User: How does this starting minibinder sit on its target, a pentapeptide repeat-containing protein?

Starting design: MSLINLLRFVKNILIALPEAEAGYDGVGPEPIDPEVDRQFIEKGKKVANKFKEVVKSKGENAEKLIEELKKEAEKLSKFIDKNID

Target: MMKMMLKSGIFPSILTVFENRAGLITLKICLKRIDSWPSLTRVVHTLTHVPPSEELMSDQDDSPVPIDWSFQSKIDQDLRDSDLQNANLRRAILDGSNLKGSNLSGADLRNASLVGTDLMKCALDGADLRGARLTKAKLNLSNFQDAKLDGADLRGVRGRYAIWRRANWWDAKMNDDLRKALSKKWPKPE

Here is the predicted structure of the unmutated complex.
């Protein structure tokens, strides 16, 4: 088995060839930081924010293009476990859709409509949700780490076990009970 | 479940688990069944412990240990789908 991925500087070729081994390296980095849950989150966040398409784009000109659903209507659709990393979803209408378990890391969701959308267990870390309508969405176990939420509408959401680390939830609209809970568990930094 | 998605899921569990153990106030007003919360913590700890085994192996039997991690993660994921909405 290959040694630690701490062979820094050999990113594109090794990551492309050793997706399974890159996962092992990722796991070892996470364990080095398990003594601090925030540090573990940072390490995993770093790796999930290095999109596989960029790592797979070593010297190839035929790199995948991120999915573009901007302005599209995908109402009440089953979109579970979708790979929408870095996707363009600006002003998309996803109301009532089931996106459970999907990867939306780094996606552009500005002004998208996600009313009543099932986002349970979604990765939304680093996503741009400015102006998005998330009213009545299911956000349980979703990860909003580093998400941009300016002007987002979170009224009526369900979100037990959601992660808000470094997300600017204080700039979003929400019910008072949610604001109180977030202020307690995920305080606005000074 | 792909390896990347497995790691994202495990990451989310490792972050959520301390909040649940600290008497989670939750995001949102939905009530919580204390037994569901207890089982989430129990199953979450199984995933965390299996993840530690994967790393302690230093790559020995990595394919087998990762498959075992996937099984535990899938059990927790199904529990979540059935009991947390």
């Amino acid at each position: 088995m290959m040694k630690m991925m701490l062979k820094s500087g050999i990113f594109p070729s090794i990551l492309t060839v050793f997706e399974n081994r890159a996962g092992l390296i990722t796991l070892k980095i996470c364990l080095k930081r398990i003594d601090s849950w925030p540090s573990l989150t940072r390490v995993v966040h770093t790796l999930t924010h290095v999109p596989p398409s960029e790592e797979l784009m070593s010297d190839q000109d035929d790199s995948p293009v991120p999915i573009d659903w901007s302005f599209q209507s995908k109402i009440d659709q089953d979109l579970r476990d979708s790979d929408l990393q870095n996707a363009n979803l600006r002003r998309a209408i996803l109301d009532g859709s089931n996106l459970k378990g999907s990867n939306l890391s780094g996606a552009d969701l500005r002004n998208a409509s996600l009313v009543g959308t099932d986002l349970m267990k979604c990765a939304l870390d680093g996503a741009d949700l400015r102006g998005a309508r998330l009213t009545k969405a299911k956000l349980n176990l979703s990860n909003f780490q580093d998400a941009k939420l300016d002007g987002a509408d979170l009224r009526g959401v369900r979100g037990r076990y959601a992660i808000w680390r470094r997300a600017n939830w204080w700039d979003a609209k929400m019910n008072d009970d949610l604001r109180k809970a977030l202020s307690k568990k995920w305080p606005k930094p000074e | 479940m792909s390896l990347i998605n497995l790691l994202r899921f495990v990451k989310n569990i490792l972050i959520a688990l301390p909040e649940a153990e600290a008497g989670y106030d939750g995001v949102g007003p939905e009530p919580i069944d204390p037994e569901v919360d207890r089982q989430f913590i129990e199953k979450g700890k199984k995933v965390a412990n299996k993840f530690k085994e994967v790393v302690k192996s230093k790559g020995e039997n990595a394919e087998k240990l990762i498959e075992e991690l996937k099984k535990e993660a899938e059990k927790l994921s199904k529990f979540i789908d059935k009991n947390i909405d």

Advisor: Its three helices and a long loop all reach the target. Binder A20, Y24, F40 and I84 surround target Y161, binder V27 forms a backbone hydrogen bond with target G159, and binder D81 makes salt bridges with target K100 and K121. Every structure and binding outcome here is computed rather than measured. From here on, residues are the binder's unless marked as the target's.

User: The first step pairs P29E with K52S. What happens?

Advisor: P29 grazes target V157 and D177, while K52 has no lasting contact. The pair is predicted to be tolerated, without gain, so the start remains the running best. E29 bonds to target N140 and R160, but E30 loses its bonds to both, suggesting that one carboxylate simply replaces another.

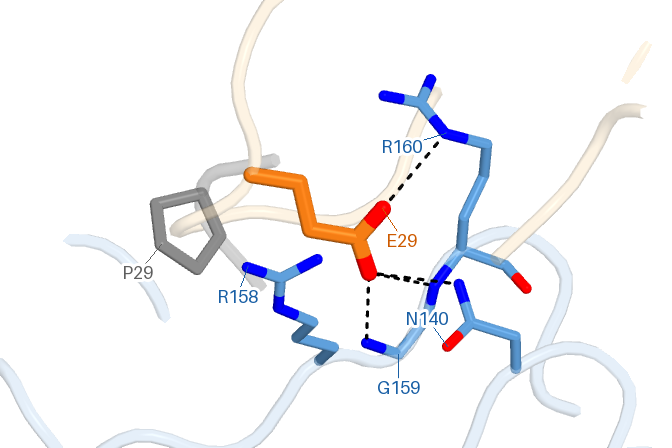
P29E, with the old side chain gray, the new one orange, and target N140, R158, G159 and R160 blue. Here and below, any dashes link polar atoms that lie close in one sampled model; only those that persist from model to model count as bonds in the text.

User: What about R8D with D81S?

Advisor: R8 brushes target Q85, N103 and A123; D81 pairs with the two target lysines. Predicted affinity falls sharply, and no reliable pose emerges. Losing the salt bridges is a plausible cause, but neither change is tested alone.

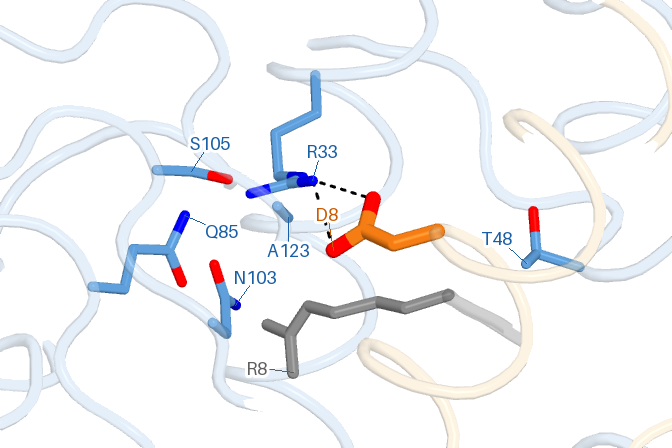
R8D near target Q85, N103 and A123.

User: And A62I, in the third helix?

Advisor: A62 has no steady partner. Computed binding stays level. The pose shifts and isoleucine meets target L27, but F40 and I80 leave target L141, perhaps cancelling any benefit.

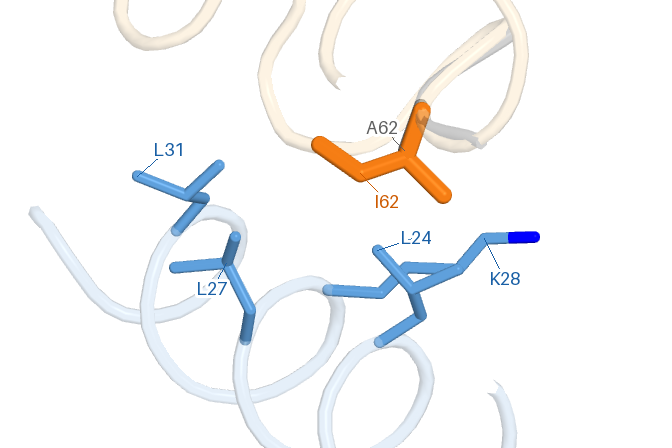
A62I near target L24 and L27.

User: What does I15T do in the first helix?

Advisor: I15 rests against target I163. The change is predicted to be tolerated. Threonine, also branched, keeps that contact, so a smaller side chain apparently suffices.

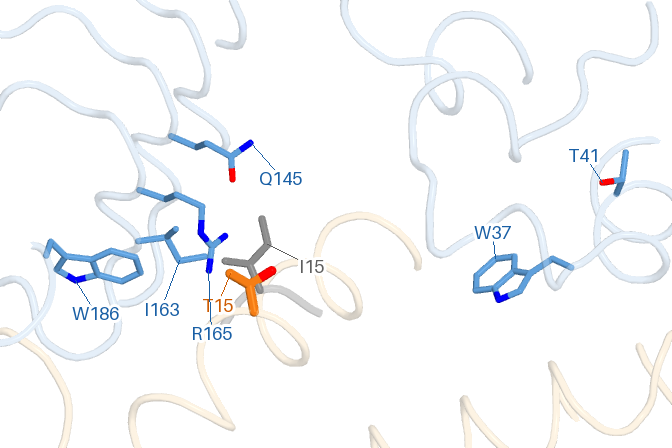
I15T beside target I163.

User: And next door, L14V?

Advisor: L14 makes no consistent contact. Predicted affinity hardly moves. Valine meets target L40 and T41 in a shifted pose, possibly offset by lost loop contacts with target G159 and R160.

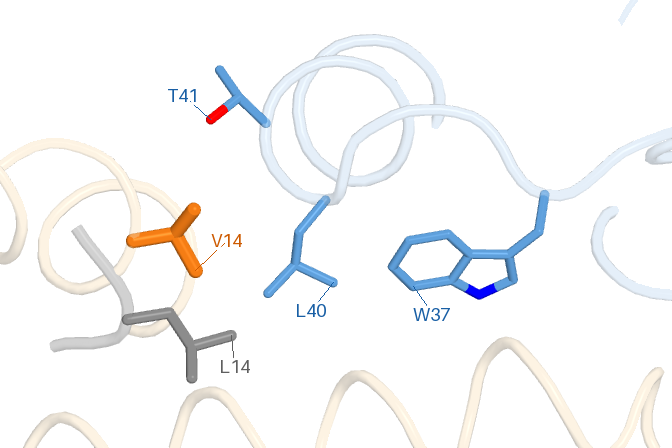
L14V with target W37, L40 and T41.

User: How about A16F plus D81Y?

Advisor: A16 lightly touches target L141 and Y161, and D81 bridges target K100 and K121. This step is predicted to be severely damaging, leaving no trustworthy pose. Phenylalanine may crowd the site, though both steps that remove D81 fare badly, which casts suspicion on the lost charge.

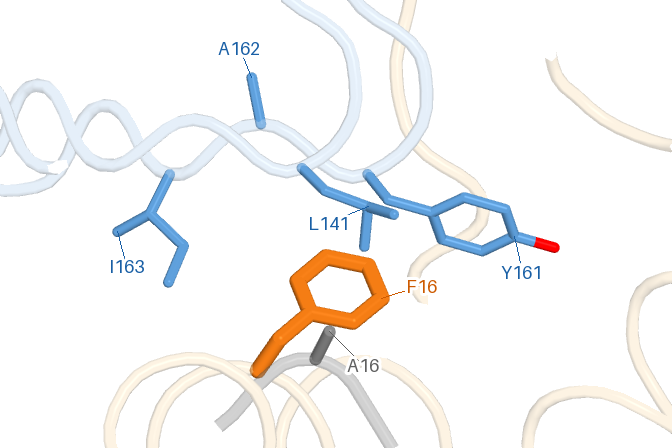
A16F near target L141, Y161 and I163.

User: What comes of P18A?

Advisor: P18, in the first helix, has no regular target contact. The change is computed to be neutral. Alanine generally suits helices better, but it adds no contact here.

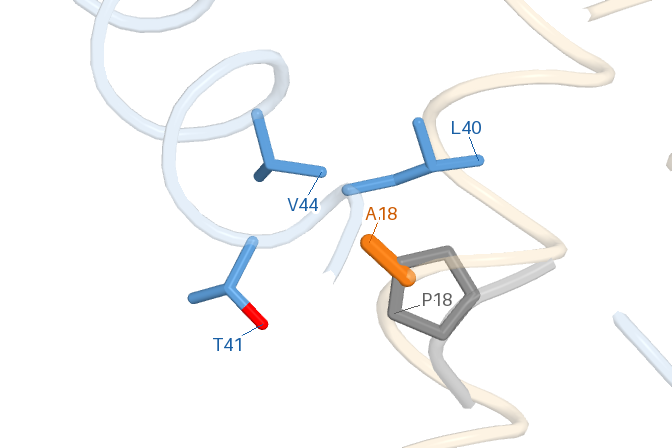
P18A with target L40, T41 and V44.

User: And K52I, in the second helix?

Advisor: K52 holds nothing on the target. Computed binding is essentially unchanged. Isoleucine finds no partner either, which probably explains why.

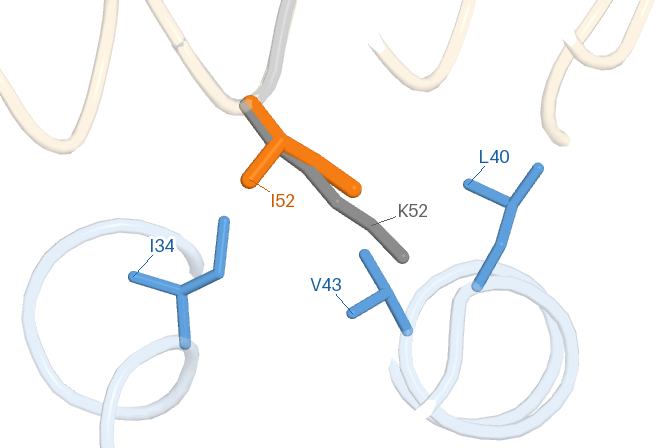
K52I with target I34, L40 and V43.

User: What about K52M?

Advisor: Replacing the same unengaged lysine is predicted to be tolerated. The longer methionine reaches target F18, evidently too little to matter.

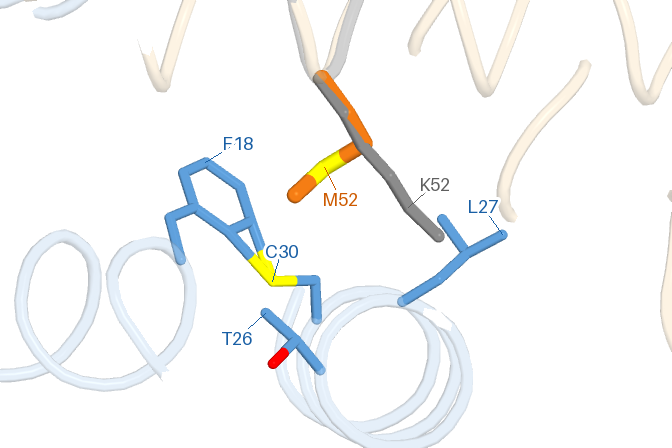
K52M near target F18.

User: How does I80W fare?

Advisor: I80, in the third helix, lies against target K121 and L141. Predicted affinity holds steady. Tryptophan spreads over target M120, N140, L141, R160 and Y161, but Y24 and I84 lose target Y161, so contacts seem merely redistributed.

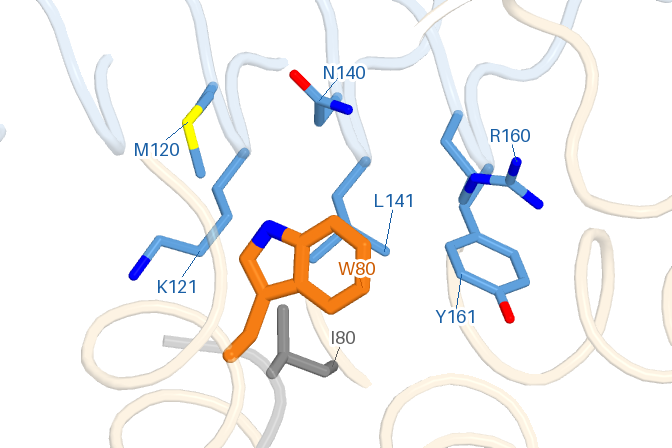
I80W among target M120, L141 and Y161.

User: And L14I?

Advisor: L14 lacks a stable contact. The swap is computed to be neutral, and the start is still the running best. Isoleucine, similar in size and chemistry, stays equally unengaged.

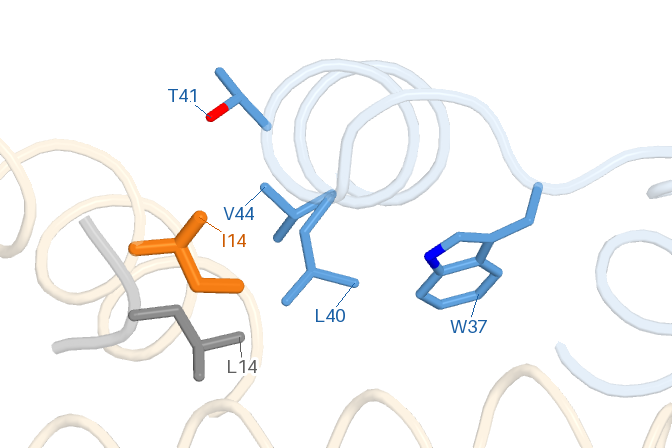
L14I with target W37, L40 and T41.

User: What does A16I do?

Advisor: A16 only skims target L141 and Y161. Computed binding goes up, making this the running best. Isoleucine presses against target Y161, probably filling space that alanine leaves open. The pose also shifts, bringing F51 to target L47.

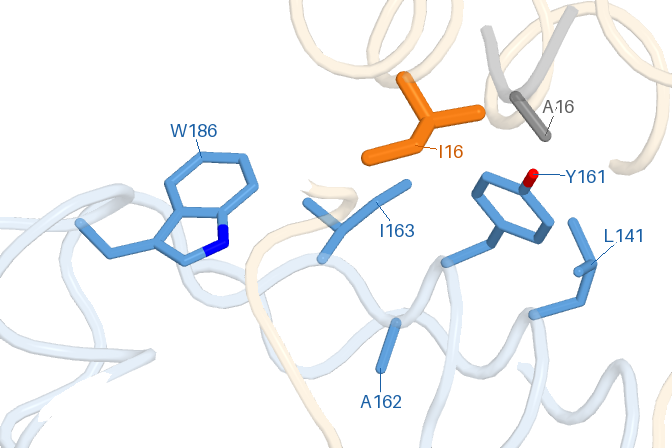
A16I beside target L141, Y161 and I163.

User: With I16 in place, what about E63Q?

Advisor: E63, in the third helix, touches target L24. The change is predicted to be tolerated, but is not kept. Glutamine gives up that contact, which appears dispensable.

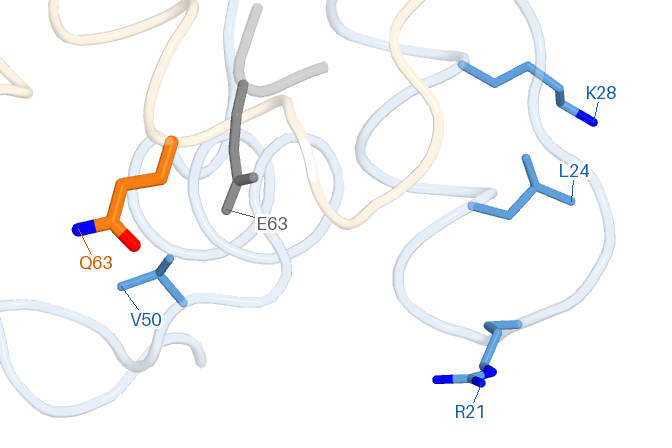
E63Q near target R21, L24 and K28.

User: And N12L together with D85K?

Advisor: N12 hydrogen-bonds to target N143 and touches target I163; the terminal D85 forms salt bridges with target K138 and R158. Predicted affinity rises substantially, and both changes join the running best. L12 and F9 now lean on target K121, I16 adds target L141 and I163, and K85 only grazes target N140 and R158. Better nonpolar packing along the first helix is a likely reason, though the two changes cannot be separated.

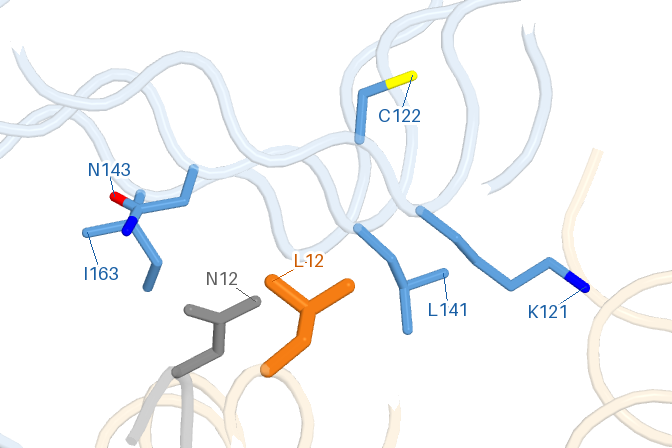
N12L among target K121, L141 and N143.

User: What happens with L14M?

Advisor: L14 still has no steady partner. The change is predicted to be advantageous and is carried forward. Methionine reaches target I34, while a shift brings I4 to target L40 and L7 to target L47. Its flexible length may allow a fit that the branched residues miss, although valine and isoleucine are tried in an earlier design.

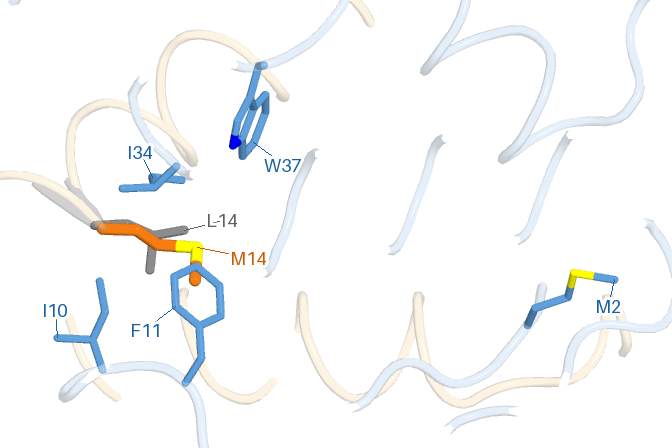
L14M near target I34 and W37.

User: And K56Q?

Advisor: K56, in the second helix, makes no lasting contact. Computed binding stays about the same, so lysine remains. Glutamine is also unengaged. M14 loses target I34 in the shifted pose, so that contact alone may not explain methionine's benefit.

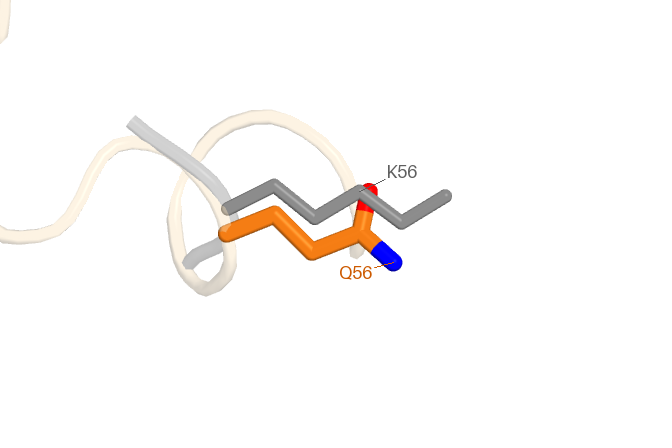
K56Q, with no target residue close enough to draw.

User: How about L7Q with K58R?

Advisor: L7 sits against target V43, V44 and L47, while K58, in a loop, has no regular partner. The pair is predicted to be tolerated, leaving the running best as it is. Neither new residue engages the target, and the contacts do not explain why the lost packing costs so little.

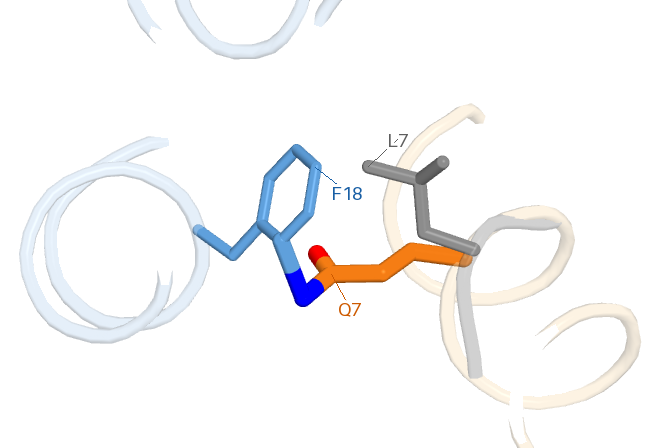
L7Q with target F18.

User: And M14V with Y24T?

Advisor: M14 touches target I34. Y24, in the long loop, nestles among target Y161, A162, K185 and W186, hydrogen-bonding to the backbone of target A162. The step is computed to be unfavorable. V14 meets target W37, L40 and T41, while T24 makes only a hydrogen bond to target K185. Losing the aromatic ring, the methionine or both could be responsible.

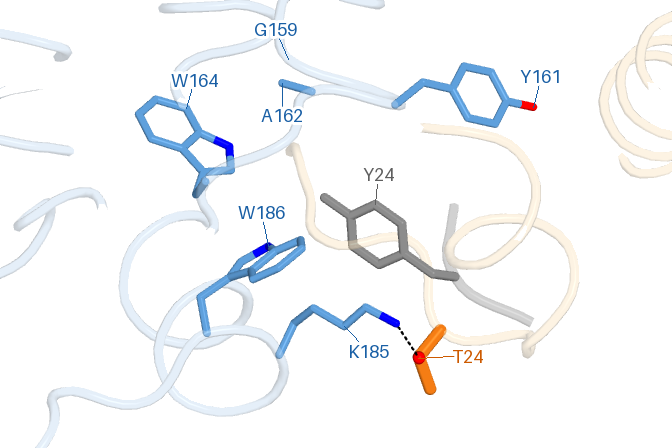
Y24T among target Y161, A162, K185 and W186.

User: Which design is best overall, and what does this target want?

Advisor: The best carries N12L, L14M, A16I and D85K, and its predicted binding is far stronger than the start's.

Final design: MSLINLLRFVKLIMIILPEAEAGYDGVGPEPIDPEVDRQFIEKGKKVANKFKEVVKSKGENAEKLIEELKKEAEKLSKFIDKNIK

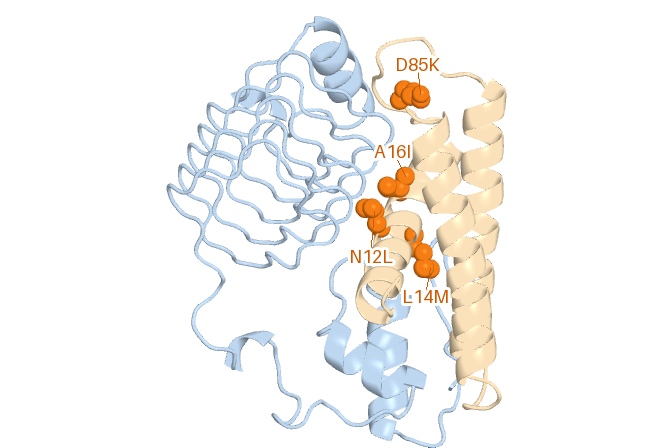
The final complex, with the target pale blue, the binder pale orange and side chains differing from the start as orange spheres.

The predictions favor nonpolar packing around target L141, Y161 and I163, supplied by isoleucine at 16 alongside F40, I80 and I84. They favor methionine at 14, near target I34, and leucine at 12 in combination with lysine at 85. Polar contacts frame this patch: D81 pairs with target K100 and K121, D37 hydrogen-bonds to target Y161, and the V27 backbone bonds to target G159 and R160.

They also favor keeping an acid at 81 and tyrosine at 24, and avoiding aspartate at 8 or phenylalanine at 16, although each of these cautions rests on paired changes. Added hydrophobic character at 52 or 62, or more bulk at 80, brings no predicted gain.